Designing a minibinder against a TrmB-family regulator

This site mixes oily side chains with charged ones, so a binder faces the problem of burying the first kind without leaving the second short of water or a partner. It lies on a sugar-specific transcriptional regulator of the TrmB family, from Bacillota. All structures and binding outcomes here are computed predictions, not measurements.

Target sequence: MSLQNTMKALADPTRRTILNLLKKGRLSAGEISENFDMSLPAVSKHLSILKDADLIRDEREGKYIIYELNASVLDEALLWIKDLRGD

The starting design is a minibinder of 91 residues: SEEEEISEEEYVKEVKKFFLELARDILKVIRKYAKKDPERAREARKLKKELVEAAESIVEEEYKETGKEPLKNFIEEIKEIFEEEEEEAEQ

Each variant is made from the template, meaning the best design so far, and is compared with it. Edited residues always belong to the binder.

1. This variant has arginine in place of Phe18, a residue in the binder's first helix that rests against the target's Met7, Leu10 and Ala11. Is it predicted to bind more strongly or more weakly than the template? Far more weakly. No reliable binding arrangement emerges. The likely reason is that these nonpolar neighbors suit an aromatic ring but offer nothing to offset the cost of burying a charge.

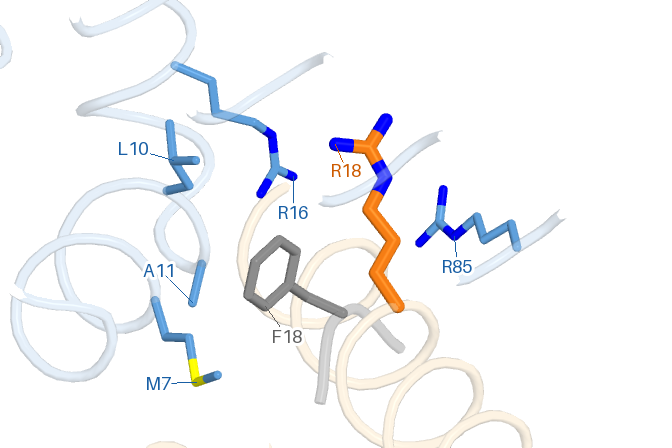
Arginine in place of Phe18, overlaid on the template's pose near target Met7, Leu10 and Ala11, with the old side chain gray, the new one orange and target residues blue. In every panel, a dashed line is a polar contact in that particular model; a bond that most other predictions lack is treated as absent in the text.

2. Tyr11, also in the first helix, lies against the target's Asp12. Is there any predicted binding benefit from methionine in its place? None; it is a serious liability. The binder adopts a different pose, with Met11 against the target's Arg16, Leu19, Asn20 and Lys23. A flexible side chain probably cannot replace the broad, rigid ring that helps seat the helix beside Asp12.

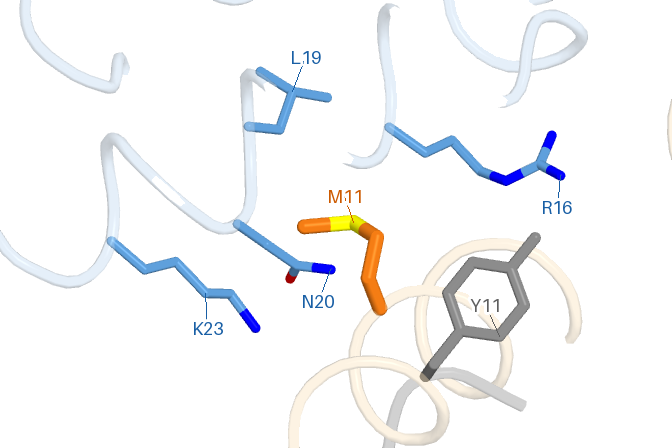
Methionine in place of Tyr11, with the old binder overlaid on the new pose, beside target Arg16, Leu19, Asn20 and Lys23.

3. Here aspartate stands in place of Glu3, a loop residue that grazes the target's Asp37, and valine in place of Glu14, which contacts the target's Pro13 and forms a salt bridge with its Arg16. Is it correct to say that this variant outperforms the template in predicted binding? No, it underperforms badly, and the model cannot place it with confidence. Valine cannot make the salt bridge and is less favorable in a helix, so it is the likelier cause, although the two edits are not tested apart.

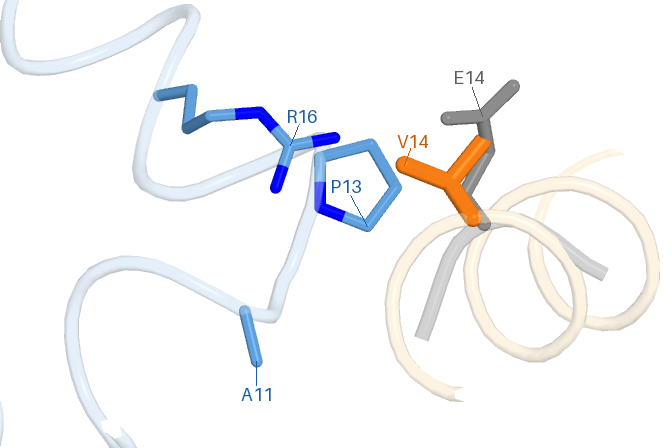
Valine in place of Glu14, overlaid on the template's pose near target Ala11, Pro13 and Arg16.

4. Glu2, in the binder's N-terminal loop, has no lasting contact with the target. For predicted binding, is leucine in its place an upgrade or a downgrade? An upgrade, and Leu2 is carried forward in the new template. It only brushes the target's Asn35 and Asp37, which seems too little to explain the gain. Removing a negative charge from an acidic loop near Asp37 may ease repulsion.

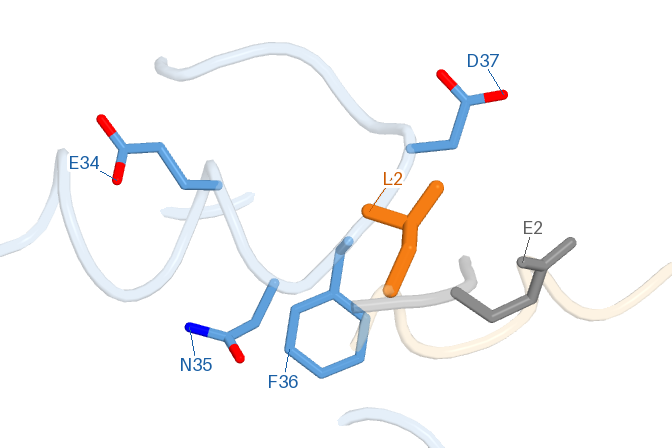
Leucine in place of Glu2, near target Glu34, Asn35, Phe36 and Asp37.

5. In the binder's second helix, Glu53 makes a hydrogen bond to the target's Gln4. Is the target expected to be bound less tightly with lysine in place of Glu53? No, about equally tightly, and the template keeps its glutamate. Lys53 leans on Gln4 without the hydrogen bond. Either that bond is worth little, or contact with lysine's long chain makes up for it.

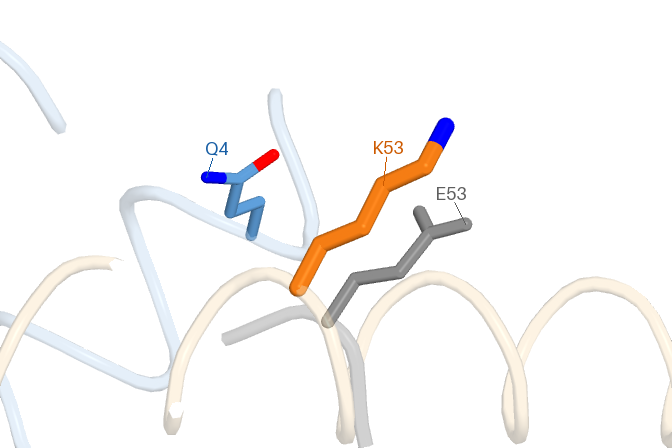
Lysine in place of Glu53, beside target Gln4.

6. This variant has tyrosine in place of Phe19, which sits against the target's Ala11 from the first helix. Is it a stronger or weaker binder in the prediction? Much weaker. Tyr19 still meets Ala11, but the second helix's contacts change. Binder Ala54 loses target Met7, binder Ser57 loses its hydrogen bond and packing with target Lys8, and binder Leu47 picks up target Leu3. The position may be too snug and nonpolar for an added hydroxyl, forcing its surroundings to adjust.

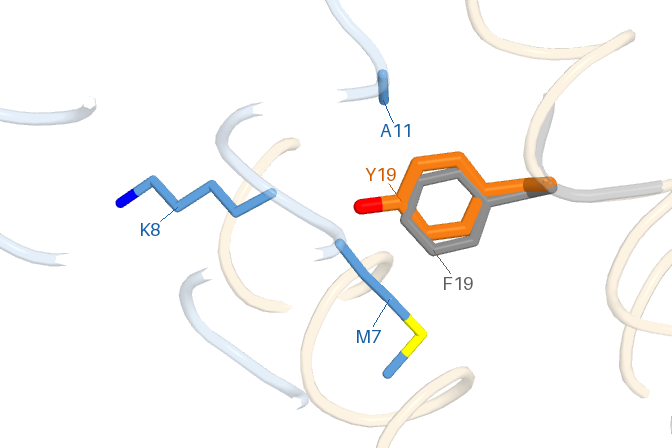
Tyrosine in place of Phe19, near target Met7, Lys8 and Ala11.

7. Leucine in place of Phe18 is paired with tyrosine in place of Glu53. The old residues contact the target's Met7, Leu10 and Ala11, and its Gln4, respectively. Does the model show any binding benefit? None; the pair is a major liability, leaving no dependable pose. Since position 53 tolerates lysine and position 18 has already proved sensitive, the smaller leucine may be failing to fill the ring's space. A share of the blame for Tyr53 cannot be excluded.

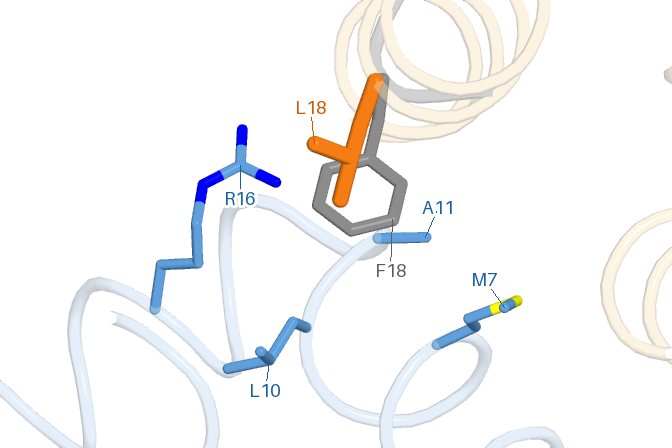
Leucine in place of Phe18, overlaid on the template's pose near target Met7, Leu10, Ala11 and Arg16.

8. This variant has tyrosine in place of Glu5, a loop residue skimming the target's Asp37, and alanine in place of Leu47, which presses on the target's Trp80 and Leu84 from the second helix. Is it fair to say that it outperforms the template in predicted binding? Yes, and both edits are carried forward. Tyr5 just reaches the target's Phe36. Ala47 keeps contact with Trp80 but not Leu84, and the binder's Leu22 now meets Trp80 too. A smaller side chain may let the bulky tryptophan settle between the binder's helices, but this variant alone cannot assign the credit.

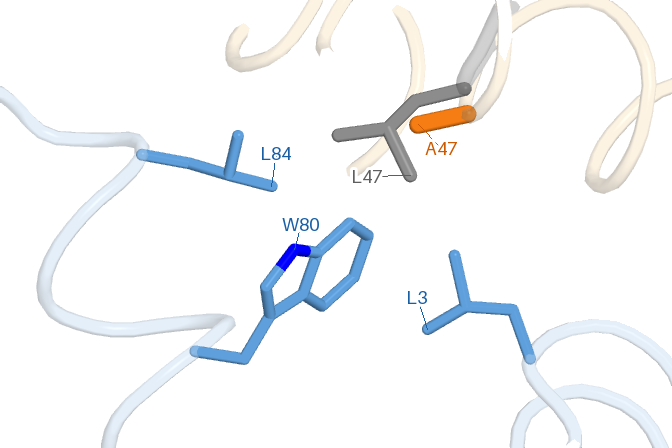
Alanine in place of Leu47, near target Leu3, Trp80 and Leu84.

9. Glu50, in the second helix, now rests on the target's Leu3. Is phenylalanine in its place a predicted upgrade or downgrade for binding? A downgrade. Phe50 touches Leu3 as well but gains no new partner, while the binder loses Glu53's hydrogen bond to target Gln4 and Ala54's contact with target Met7. Although a ring beside a leucine looks attractive, its bulk may nudge this helix out of its preferred fit.

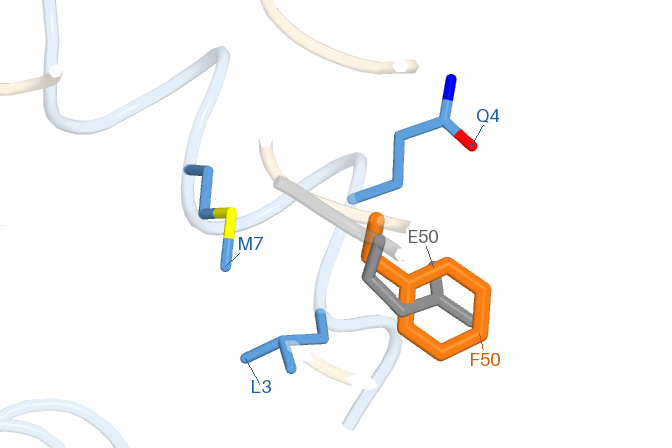
Phenylalanine in place of Glu50, near target Leu3, Gln4 and Met7.

10. Here phenylalanine in place of Glu50, the neighbor of target Leu3, comes with glutamate in place of Tyr5, which lightly touches target Phe36. Will the target be bound less tightly in the model? Yes, less tightly. Glu5 grazes the target's Asp37, and the binder's Glu3 gains contacts with the target's Thr17 and Phe36, plus a backbone hydrogen bond to its Asn35. Phe50 stays on Leu3, with the same losses at Glu53 and Ala54 as before. The ring is probably again responsible, and the extra loop contacts do not rescue it.

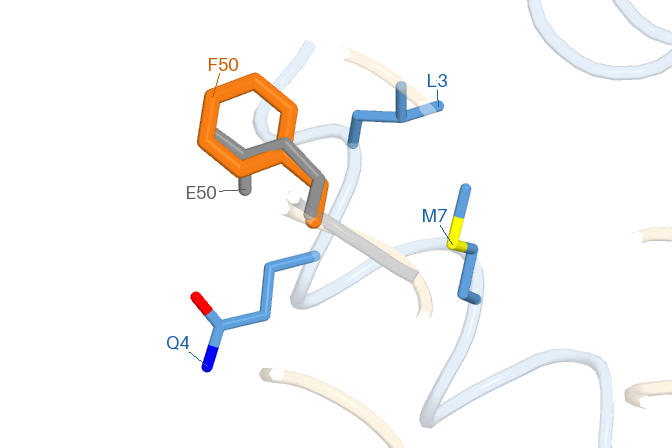
Phenylalanine in place of Glu50 in the variant with Glu5, near target Leu3, Gln4 and Met7.

11. This variant combines phenylalanine in place of Glu50, which contacts target Leu3, with lysine in place of Glu53, which hydrogen-bonds to target Gln4. Is predicted binding stronger or weaker? Far weaker. Both new side chains lie against Gln4, and Phe50 also touches Leu3. Binder Ala54 loses target Met7, while binder Asp25 gains target Leu84. Lys53 alone was neutral on an earlier template, so the larger drop may reflect two big side chains crowding the same glutamine.

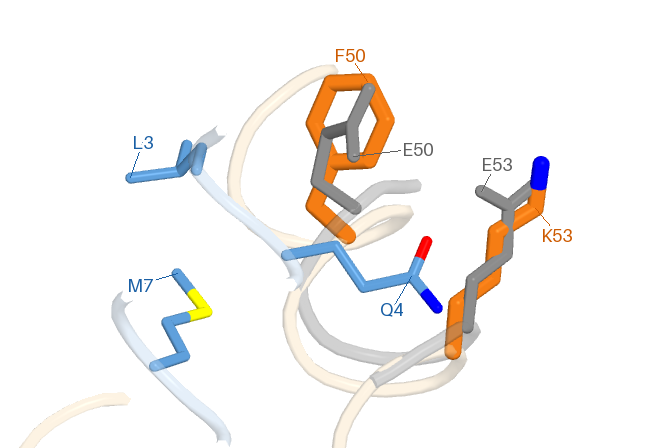
Phenylalanine in place of Glu50 and lysine in place of Glu53, near target Leu3, Gln4 and Met7.

12. Asp25, in the first helix, forms a salt bridge with the target's Arg85. Is any binding benefit expected from threonine in its place? None; it is a liability. Thr25 touches Arg85 but has no charge to pair with it, and the binder's Ile26 loses contact with the target's Leu84. The salt bridge probably helps hold this stretch of helix against the target.

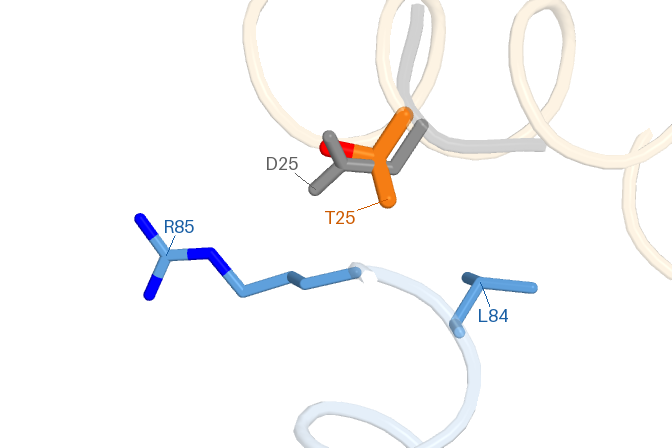
Threonine in place of Asp25, beside target Leu84 and Arg85.

13. The only edit here is glutamate in place of Tyr5, the loop residue just within reach of target Phe36. Is it correct to say that this variant outperforms the template in modelled binding? No, it is on par, and Tyr5 stays. Glu5 skims target Asp37, binder Glu3 again engages target Thr17, Asn35 and Phe36, and binder Ala54 loses target Met7. Since undoing the tyrosine costs about nothing, the gain in variant 8 most likely comes from Ala47. The lost Ala54 contact also appears harmless here, so it is unlikely by itself to explain the Phe50 results.

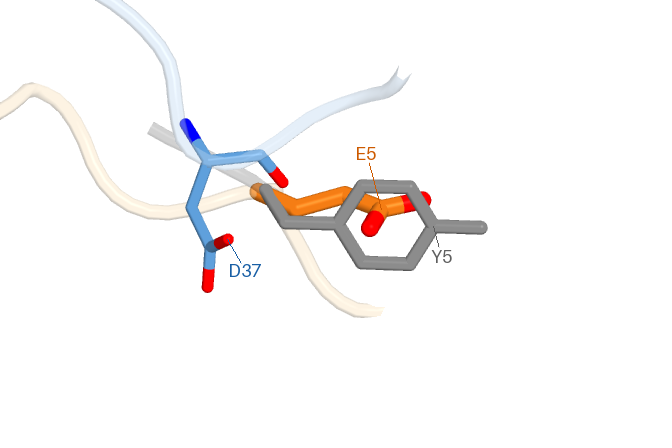
Glutamate in place of Tyr5, near target Asp37.

14. This variant has isoleucine in place of Glu4, a loop residue with no regular target partner, and tryptophan in place of Glu50, which rests on target Leu3. Is it an upgrade or a downgrade in predicted binding? A steep downgrade. Ile4 contacts the target's Asn35 and Phe36 and makes backbone hydrogen bonds with its Asn35 and Asp37, while binder Ile6 gains target Thr14. Trp50 meets target Leu3 and Gln4, but binder Glu53 loses its hydrogen bond to Gln4, Ala54 loses contact with Gln4, and Leu22 parts from target Trp80. The pattern fits a large ring at position 50 disturbing the main interface, though neither edit is isolated.

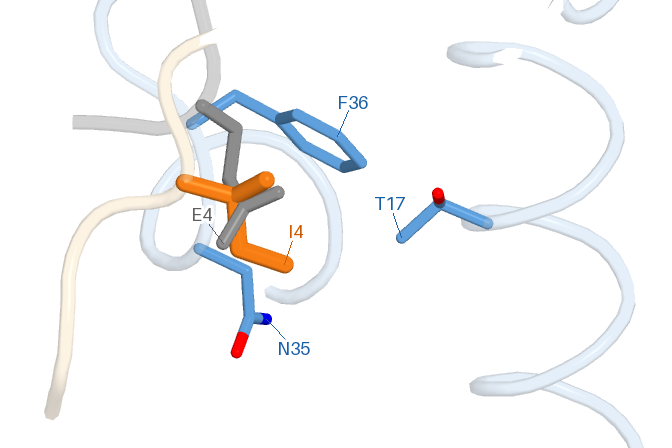
Isoleucine in place of Glu4, near target Thr17, Asn35 and Phe36.

15. Arginine in place of Ser1, which makes no consistent target contact, accompanies leucine in place of Phe19, which now touches the target's Met7 and Ala11. Is the target predicted to be bound less tightly? Yes, much less, and no convincing pose is found. Arg1 may contribute, but Leu19 is the likelier cause given its place in the interface. Together with the tyrosine result, this suggests that position 19 needs both the shape and the nonpolar character of phenylalanine.

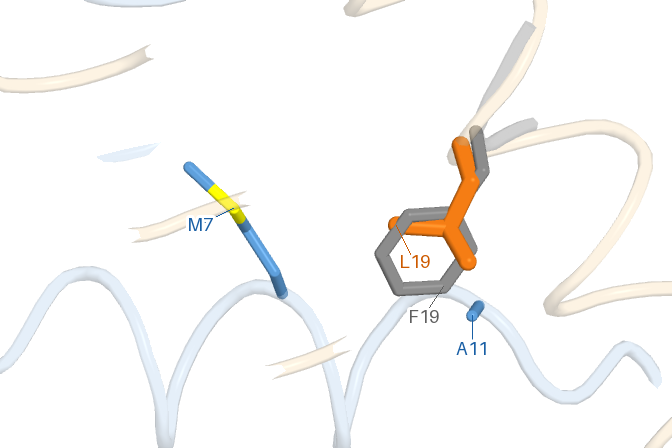
Leucine in place of Phe19, overlaid on the template's pose near target Met7 and Ala11.

16. This variant has glycine in place of Leu22, which contacts the target's Met7 and Trp80, and glutamate in place of Arg40, which hydrogen-bonds from the second helix to the backbone of the target's Asp83. Is it a stronger or weaker predicted binder? Far weaker, with no trustworthy pose. Glycine removes a nonpolar side chain and tends to loosen helices, while glutamate gives up a hydrogen-bond donor and brings a like charge near Asp83. Either edit could account for the loss.

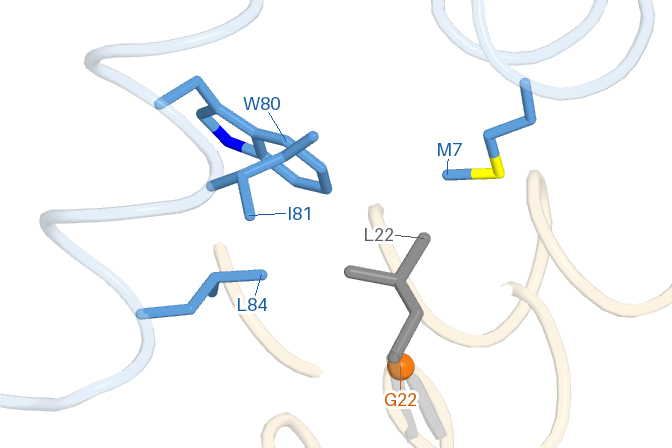
Glycine in place of Leu22, overlaid on the template's pose near target Met7, Trp80, Ile81 and Leu84.

The best design overall is variant 8, which carries Leu2, Tyr5 and Ala47. It has a confidently modelled interface and is predicted to bind far better than the starting design.

Its sequence is: SLEEYISEEEYVKEVKKFFLELARDILKVIRKYAKKDPERAREARKAKKELVEAAESIVEEEYKETGKEPLKNFIEEIKEIFEEEEEEAEQ

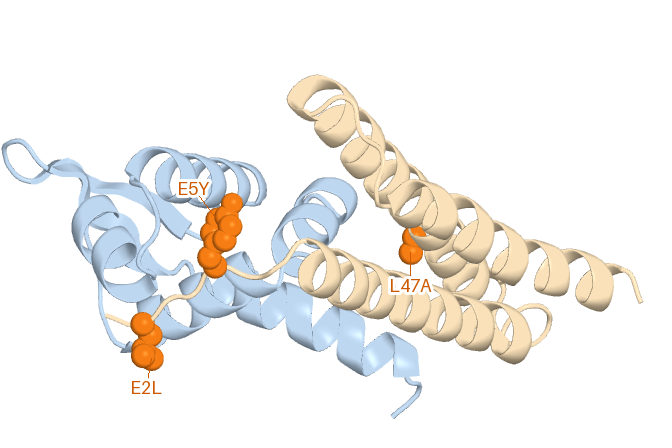
The whole final complex, with the target pale blue, the binder pale orange and the side chains that differ from the start as orange spheres.

The predictions favor a binder that covers the target's Met7, Leu10, Ala11 and Trp80 with closely fitted nonpolar side chains. Phenylalanine is preferred at binder positions 18 and 19, supported by Leu22, with Tyr11 against target Asp12. Beside target Trp80, a small alanine at position 47 appears to fit better than leucine.

Around this core, the predictions favor keeping acidic partners for the target's arginines: Asp25 for Arg85 and, less certainly, Glu14 for Arg16. The best design also pairs its Glu61 and Glu65 with target Lys8 and Lys45, though these pairs are untested. In the binder's N-terminal loop, leucine is preferred to glutamate at position 2, while position 5 accepts tyrosine or glutamate.

The edits to avoid are those that put a charge at position 18, a hydroxyl at 19, methionine at 11 or a large aromatic ring at 50, and probably those that shrink either phenylalanine. Added contacts in the loop are not predicted to make up for a disturbed fit along the helices.